# Shaping a nanobody against ribosomal protein uL18

The target was the bacterial large ribosomal subunit protein uL18.

Target sequence: MSKKNGNELRKRRHQRLRQKVKGTAERPRLHVARTLRHIHVQVIDDVNGKTLVAASTLQSEIAGQIEGGKGSVEAAKIVGANIAAKAKAAGIEAVVFDRNGVQYHGAVKEFAEAAREAGLQF

Starting nanobody: EVQLVESGGGLVQPGGSLTLSCAASGFTFSSYFMAWYRQAPGKKRELVAGVFRDGTPVYMDSVKGRFTISRDNAKNSVYLQMNSLRAEDTAVYYCAALTSDPRLPDYWGQGTLVTVSS

Co-folded model of the target and the binder:
Amino acid sequence: MSKKNGNELRKRRHQRLRQKVKGTAERPRLHVARTLRHIHVQVIDDVNGKTLVAASTLQSEIAGQIEGGKGSVEAAKIVGANIAAKAKAAGIEAVVFDRNGVQYHGAVKEFAEAAREAGLQF
Amino acid sequence: EVQLVESGGGLVQPGGSLTLSCAASGFTFSSYFMAWYRQAPGKKRELVAGVFRDGTPVYMDSVKGRFTISRDNAKNSVYLQMNSLRAEDTAVYYCAALTSDPRLPDYWGQGTLVTVSS
């Protein structure tokens, strides 16, 4: 009973999990992940499998700007401006926003609004 | 009709201070994220500091604690106070008004040169 190799099966599973949102080098995917205490964001080229830029409240330079809680509205604004600045410096003007399982309210909403205000299109 | 006019650049010794000003006209200043960018010789233009519509500032890591950005919406102006200047701060500094509306452009000033040299 010869089946497709494990690498091919893994590729198919991965593709199904990513069907909803896909980023390219020209319009990368802005992925946001929030834990109870932290916000992590990445700008991803899914075609080449590369993270182009990233920002997180775990990074000391971002954490040091936050006077309140690291999952707060203040933290979301700082991370939003930071990722927008990094993206624009890398020549990225527009992204596809990936909320993959994260509700659009609270810190995620504040992050998105800050990133847009700082000039990132989505 | 849109103008962003920078002023306050110049030659300063290491450890010195400068205040950059940017006067804006021809658009709704209070609706924009305002920023200072800089471009050193042979380098790409980079964000130095930004200020949200509500006055909340953000800084690149290398300038935090030395530079202060502020805005005055009544005067359509944004400012950058630069203290403890270093040779690596030498660049042309640009005032920028940024938007995510694809129907509207970002606006850029002509730049003001800051040279930090003994």
């Amino acid at each position: 009973m010869s089946k497709k190799n494990g690498n091919e099966l893994r590729k198919r599973r991965h593709q199904r999990l990513r069907q909803k949102v896909k980023g390219t080098a020209e319009r990368p995917r802005l992925h946001v992940a929030r834990t109870l205490r932290h916000i992590h964001v990445q700008v991803i080229d899914d075609v080449n499998g590369k993270t182009l830029v990233a920002a997180s409240t775990l990074q000391s330079e971002i954490a040091g700007q936050i006077e309140g809680g690291k999952g707060s509205v203040e933290a979301a604004k700082i991370v939003g401006a930071n990722i927008a600045a990094k993206a624009k410096a890398a020549g990225i003007e527009a992204v596809v926003f990936d909320r993959n399982g994260v509700q659009y309210h609270g810190a995620v909403k504040e992050f998105a609004e800050a990133a847009r205000e700082a000039g990132l299109q989505f | 009709e849109v103008q962003l006019v920078e002023s306050g650049g110049g030659l300063v010794q290491p450890g010195g201070s400068l205040t950059l000003s940017c006067a804006a006209s021809g658009f709704t200043f209070s609706s924009y994220f305002m920023a200072w960018y800089r471009q050193a010789p042979g380098k790409k233009r980079e964000l130095v500091a930004g200020v949200f519509r509500d006055g909340t500032p953000v800084y690149m890591d290398s300038v935090k604690g030395r530079f202060t950005i502020s805005r005055d919406n009544a005067k359509n102006s944004v400012y950058l106070q630069m203290n403890s200047l270093r040779a690596e701060d030498t660049a042309v500094y640009y005032c920028a008004a940024l938007t995510s509306d694809p129907r509207l452009p970002d606006y850029w000033g002509q730049g003001t040169l800051v040279t930090v040299s003994s």

Every structure and binding outcome here came from computation, not from experiment.

## The CDR loops

The first candidate, S100D in the nanobody's CDR3 (numbered sequentially along the chain), was predicted to bind worse than the start. Neither design settled into a reliable pose, so no contact could explain the cost of the added negative charge.

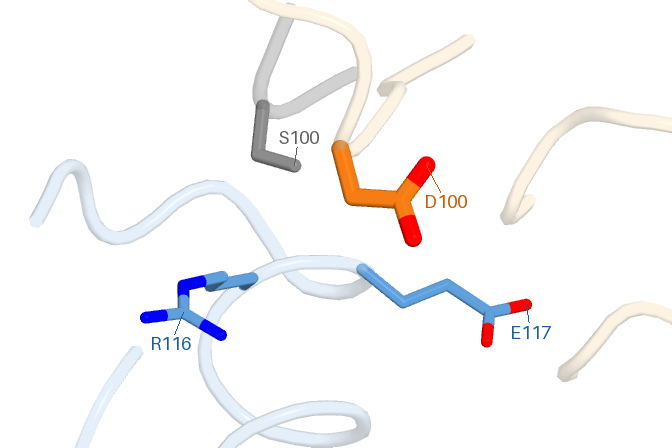
S100D near target R116 and E117, with the old binder laid onto the new pose (old side chain gray, new one orange, target residues blue). Throughout, dashed lines are the polar contacts of just the one model drawn; some don't hold up in repeat predictions, and the text doesn't count them.

T99E put an acid one position earlier and also reduced predicted binding. Its placement on the target was just as uncertain.

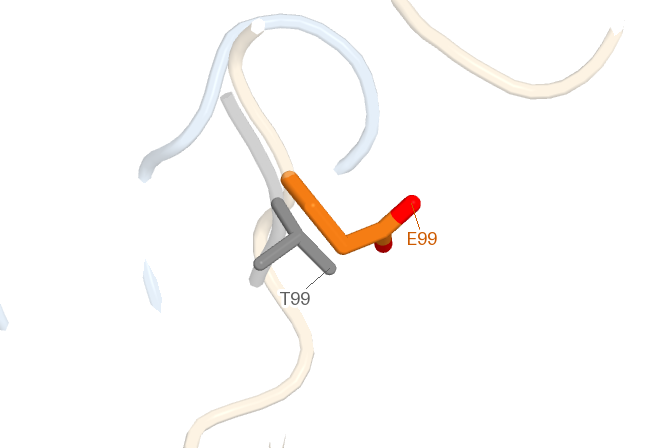
T99E, with no target residue close enough to draw.

S100Y, which traded the small serine for a large aromatic ring, made a poorer predicted binder. The extra surface brought no dependable pose.

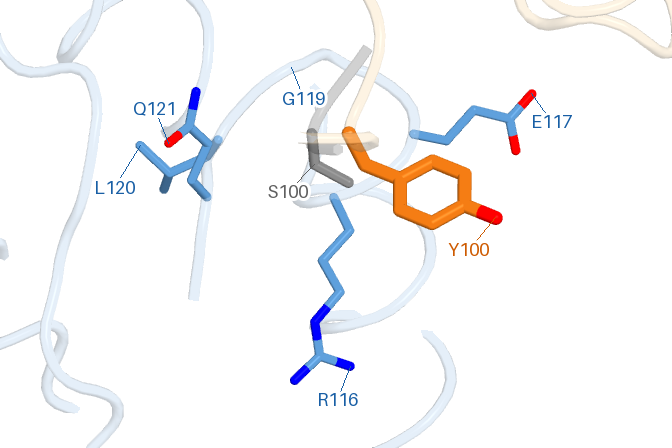
S100Y beside target R116, E117 and G119 to Q121.

In CDR2, R53T was expected to hurt. It removed a long, positively charged side chain, but the docking was too uncertain to show what that arginine had contributed.

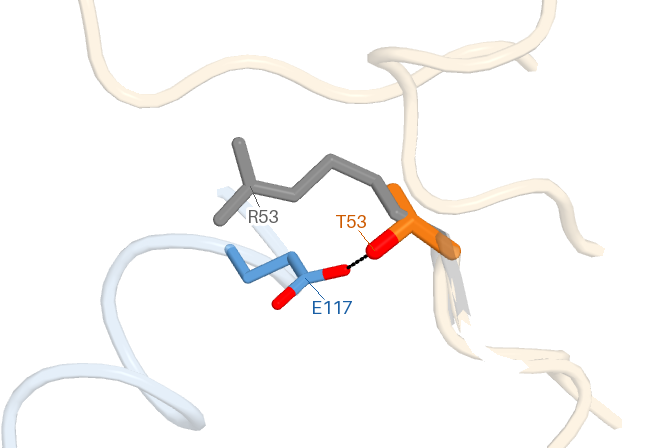
R53T beside target E117.

F33N replaced a CDR1 ring with a small polar amide, and predicted binding was reduced. Again there were no trustworthy contacts to compare.

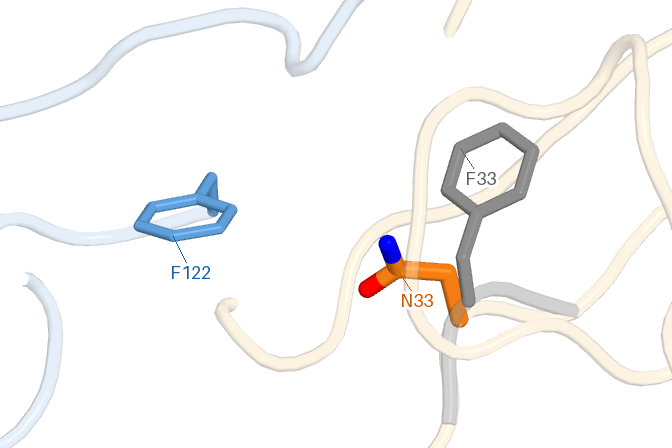
F33N near target F122, with the old binder laid onto the new pose.

Back in CDR3, S100L was predicted to bind worse. Hydrophobic leucine left the pose unresolved, as aspartate and tyrosine had.

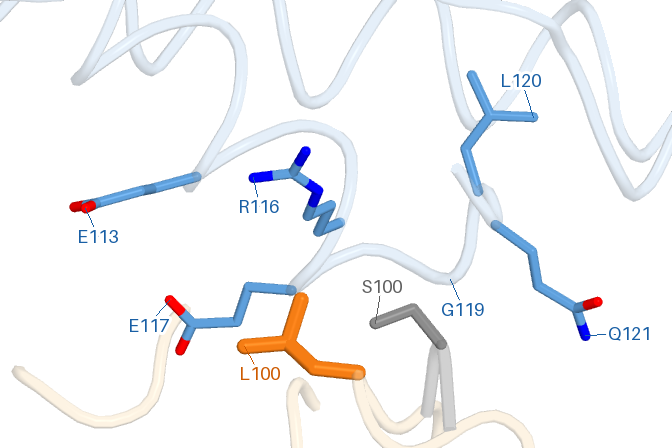
S100L among target residues including E113, R116 and E117.

S100T kept the hydroxyl, added a methyl group and gave a poorer predicted binder, still without a settled pose. All these replacements were larger than serine, which suggested that position 100 had little room. The start remained the running best.

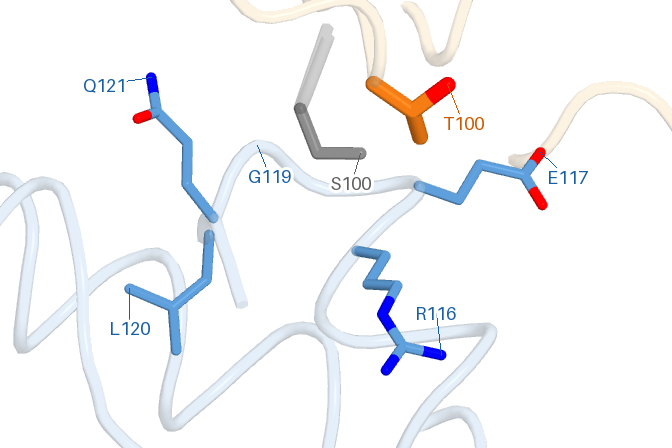
S100T beside target R116, E117 and G119 to Q121.

## The CDR3 leucines

L104T improved predicted binding and became the running best. The nanobody now had a reliable pose, although T104 itself made no lasting contact with the target. Replacing greasy leucine with a smaller, polar residue may have changed how CDR3 sat, but the contacts did not establish a cause.

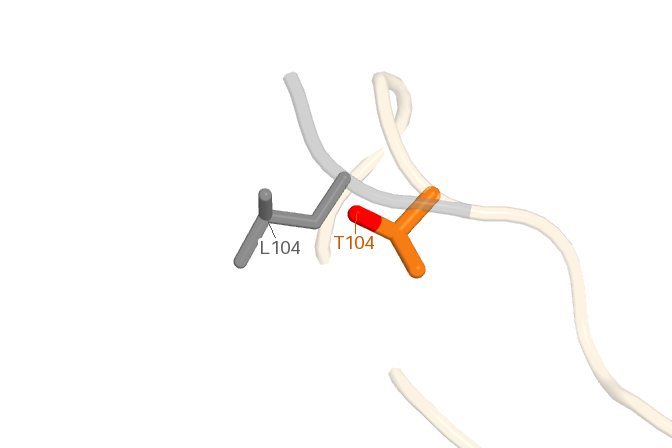
L104T, with no target residue close enough to draw.

Added to that design, L98N made a far better predicted binder and was carried forward. The leucine had rested against target A118, whereas the asparagine lay against neighboring E117. A polar amide was plausibly a better match for a surface bearing a glutamate.

The whole pose also moved. Binder F33 left target A118, and binder R53 lost its packing and backbone hydrogen bond with target E117. In exchange, binder T56 met target I78 and binder M60 met target A85, both nonpolar partners. The gain may have owed much to this repositioning, even though it brought binder D61 near the like charge of target E61.

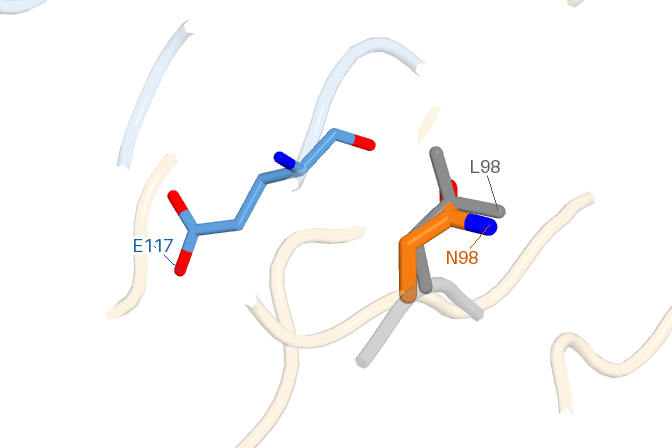
L98N beside target E117, with the old binder laid onto the new pose.

## CDR2, its neighbors and the target's helices

With F52N in CDR2, predicted binding was sharply reduced. The phenylalanine had lain across target K77, A114 and E117, and without it the nanobody had no dependable pose. A broad ring can cover an alanine and the hydrocarbon stems of charged residues, a job that asparagine was probably too small and polar to do.

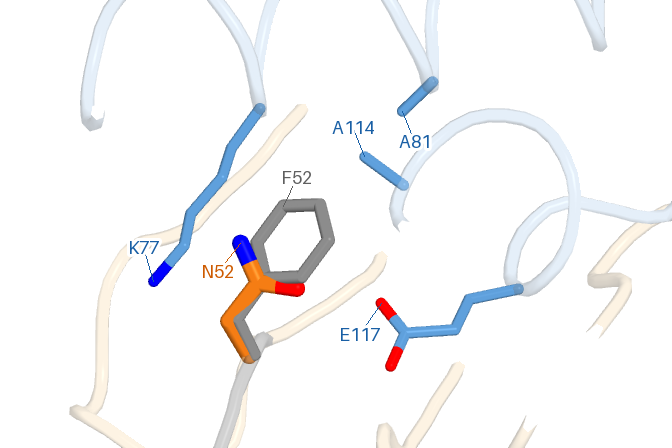
F52N with target K77, A81, A114 and E117, the variant laid onto the earlier design's pose.

P57T+R103G, pairing a CDR2 swap with one in CDR3, was predicted to bind worse. P57 had only grazed target Q65 and I78, and T57 held no stable contact. Neither residue at position 103 engaged the target steadily.

Even so, the pose shifted. Binder T56, M60 and N98 came away from target I78, A85 and E117, respectively. Binder F52 picked up target A81, while F33 returned to target A118 and R53 regained its backbone hydrogen bond to target E117. This resembled a partial reversal of the move that came with L98N, though neither swap could be blamed alone.

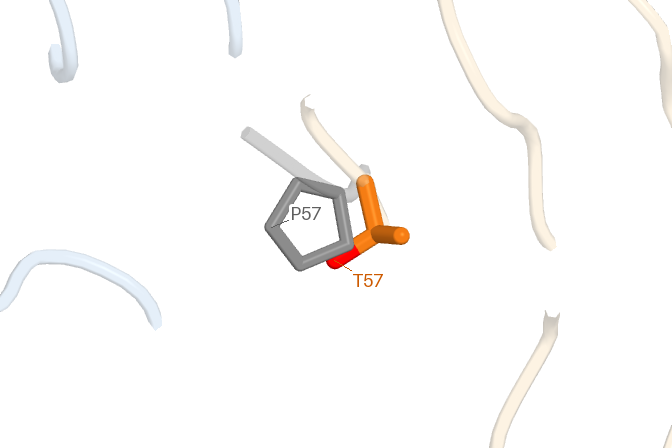
P57T, with no target residue close enough to draw.

T56I+P102S, also spanning CDR2 and CDR3, was a better predicted binder. Where T56 had touched target I78, the isoleucine leaned on target E74, and binder S100 gained packing against target R116. Position 102 had no persistent contact before or after.

Isoleucine may have offered more nonpolar surface to the glutamate's stem, or losing the proline may have let CDR3 adjust. The two effects could not be separated, and both swaps joined L98N and L104T in the running best.

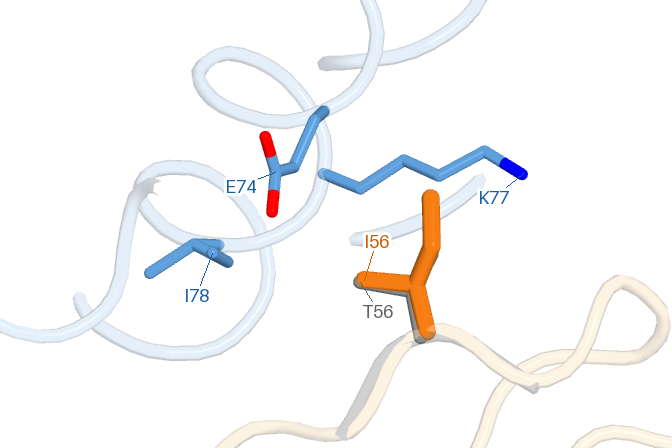
T56I with target E74, K77 and I78.

## Around target R116 and E117

F33K+N98H was expected to hurt badly. Binder F33 and N98 had both pressed against target E117, and replacing them left no reliable pose. Lysine might look like a natural partner for glutamate, but this patch seemed to depend more on fit than on an opposite charge. Either swap, or both, could have caused the loss.

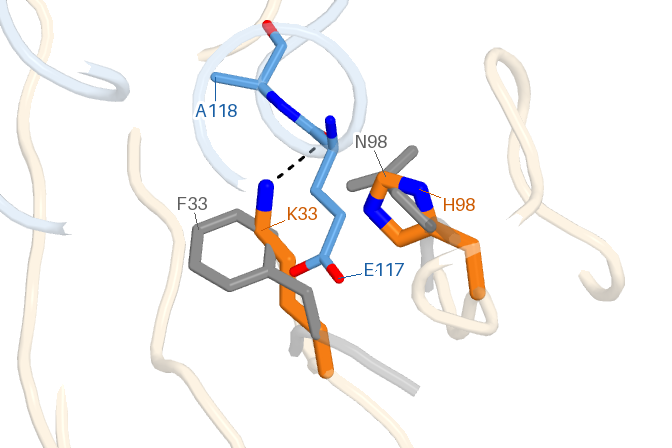
F33K+N98H beside target E117 and A118.

R103G, this time alone, greatly reduced predicted binding. The arginine had made no steady contact, and the glycine only brushed target R116, G119 and L120. Binder N98 gained a hydrogen bond to the backbone of target E117, but the nanobody's framework residue L47 lost target A85, and its S100 lost target E113.

Glycine makes a backbone more flexible, so it may have loosened a CDR3 shape that supported contacts elsewhere. That reading also fitted the earlier loss with P57T+R103G.

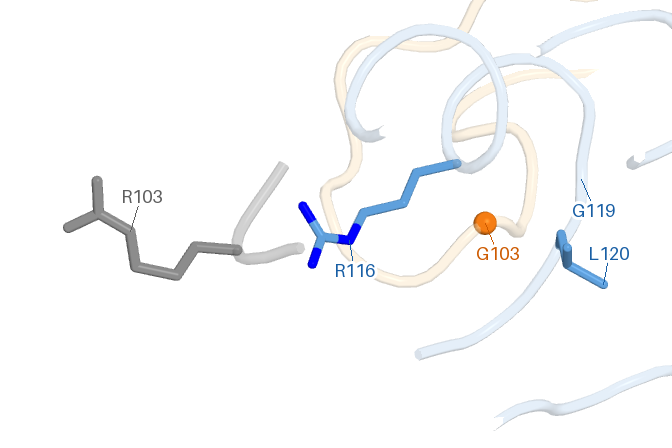
R103G near target R116, G119 and L120, with the old binder laid onto the new pose.

## The nonpolar face of CDR2

F52G+V58F produced a far poorer predicted binder. In the running best, F52 covered target K77, A114 and E117, while V58 nestled against target I78 and A81. With both changed, no convincing pose remained. Glycine probably left a hollow, and the new ring may have crowded a site suited to valine, but their shares of the damage were unknown.

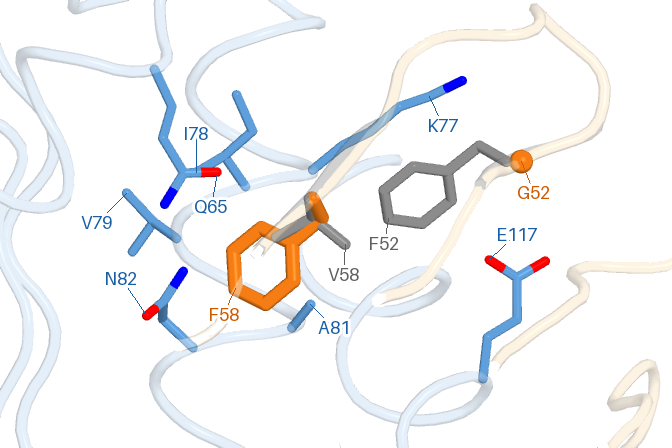
F52G+V58F with target residues including K77, I78, A81 and E117, the variant laid onto the earlier design's pose.

F52L kept the position hydrophobic and was predicted to bind much worse. Leucine held on to target E117 but touched A81 in place of K77 and A114. As the pose moved, binder I56 lost target E74, binder V58 lost target I78, and binder Y59 lost its backbone hydrogen bond to target Q65.

The nanobody's F33 and R53 resumed their older contacts with target A118 and E117, respectively. Hydrophobicity alone was apparently not enough at position 52, and the ring's flat shape and reach probably helped hold CDR2 in register.

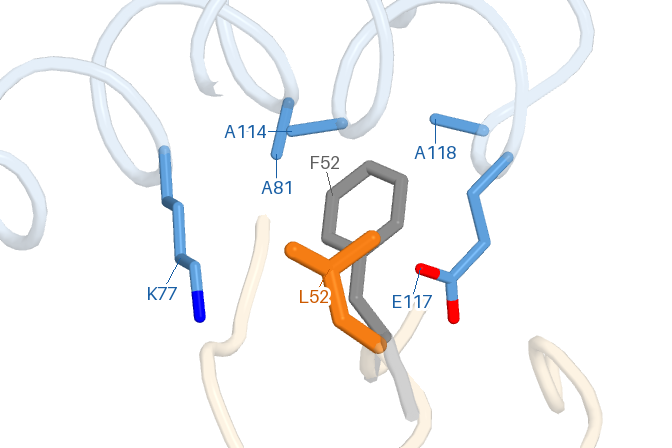
F52L with target K77, A81, A114, E117 and A118, the old binder laid onto the new pose.

## The whole interface

The best design overall carried T56I+L98N+P102S+L104T. It was predicted to bind far better than the start, with a confidently modelled interface on a mostly helical face of uL18.

Final sequence: EVQLVESGGGLVQPGGSLTLSCAASGFTFSSYFMAWYRQAPGKKRELVAGVFRDGIPVYMDSVKGRFTISRDNAKNSVYLQMNSLRAEDTAVYYCAANTSDSRTPDYWGQGTLVTVSS

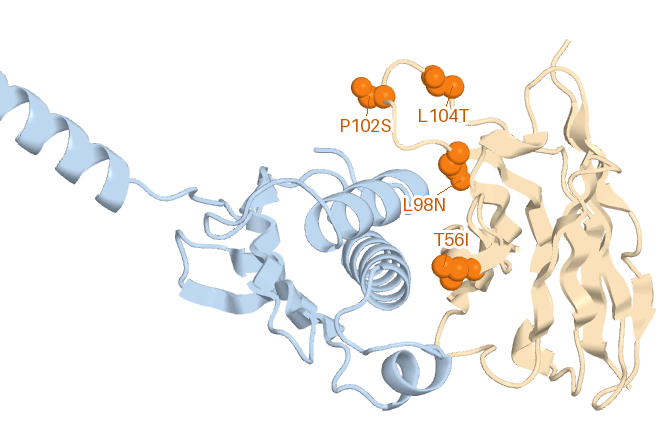
The final complex, with the target pale blue, the binder pale orange and the side chains that differ from the start as orange spheres.

The predictions favored a binder that packed around target E117, using aromatic rings at F33 and F52 and a compact amide at N98. The evidence was clearest for F52 and N98, where single swaps had large effects. The rest of CDR2 supplied branched nonpolar side chains, with I56 on target E74 and V58 on target I78 and A81. It also provided a salt bridge from D54 to target K77 and a backbone hydrogen bond from Y59 to target Q65.

The nanobody's framework extended the modelled interface, although no swap tested it. L47 lay on target A85 and M60 on target N82, while K64 rested against target E61 and Q65 and hydrogen-bonded to the backbone of target S60. Binder D61 stayed near target E61, a possible source of repulsion.

In CDR3, the predictions favored a small serine at 100, facing target E113 and R116, and threonine over leucine at 104. They disfavored glycine at 103, removing the ring at 33 or 52, and changes that drew F33 back to target A118 and R53 back to target E117.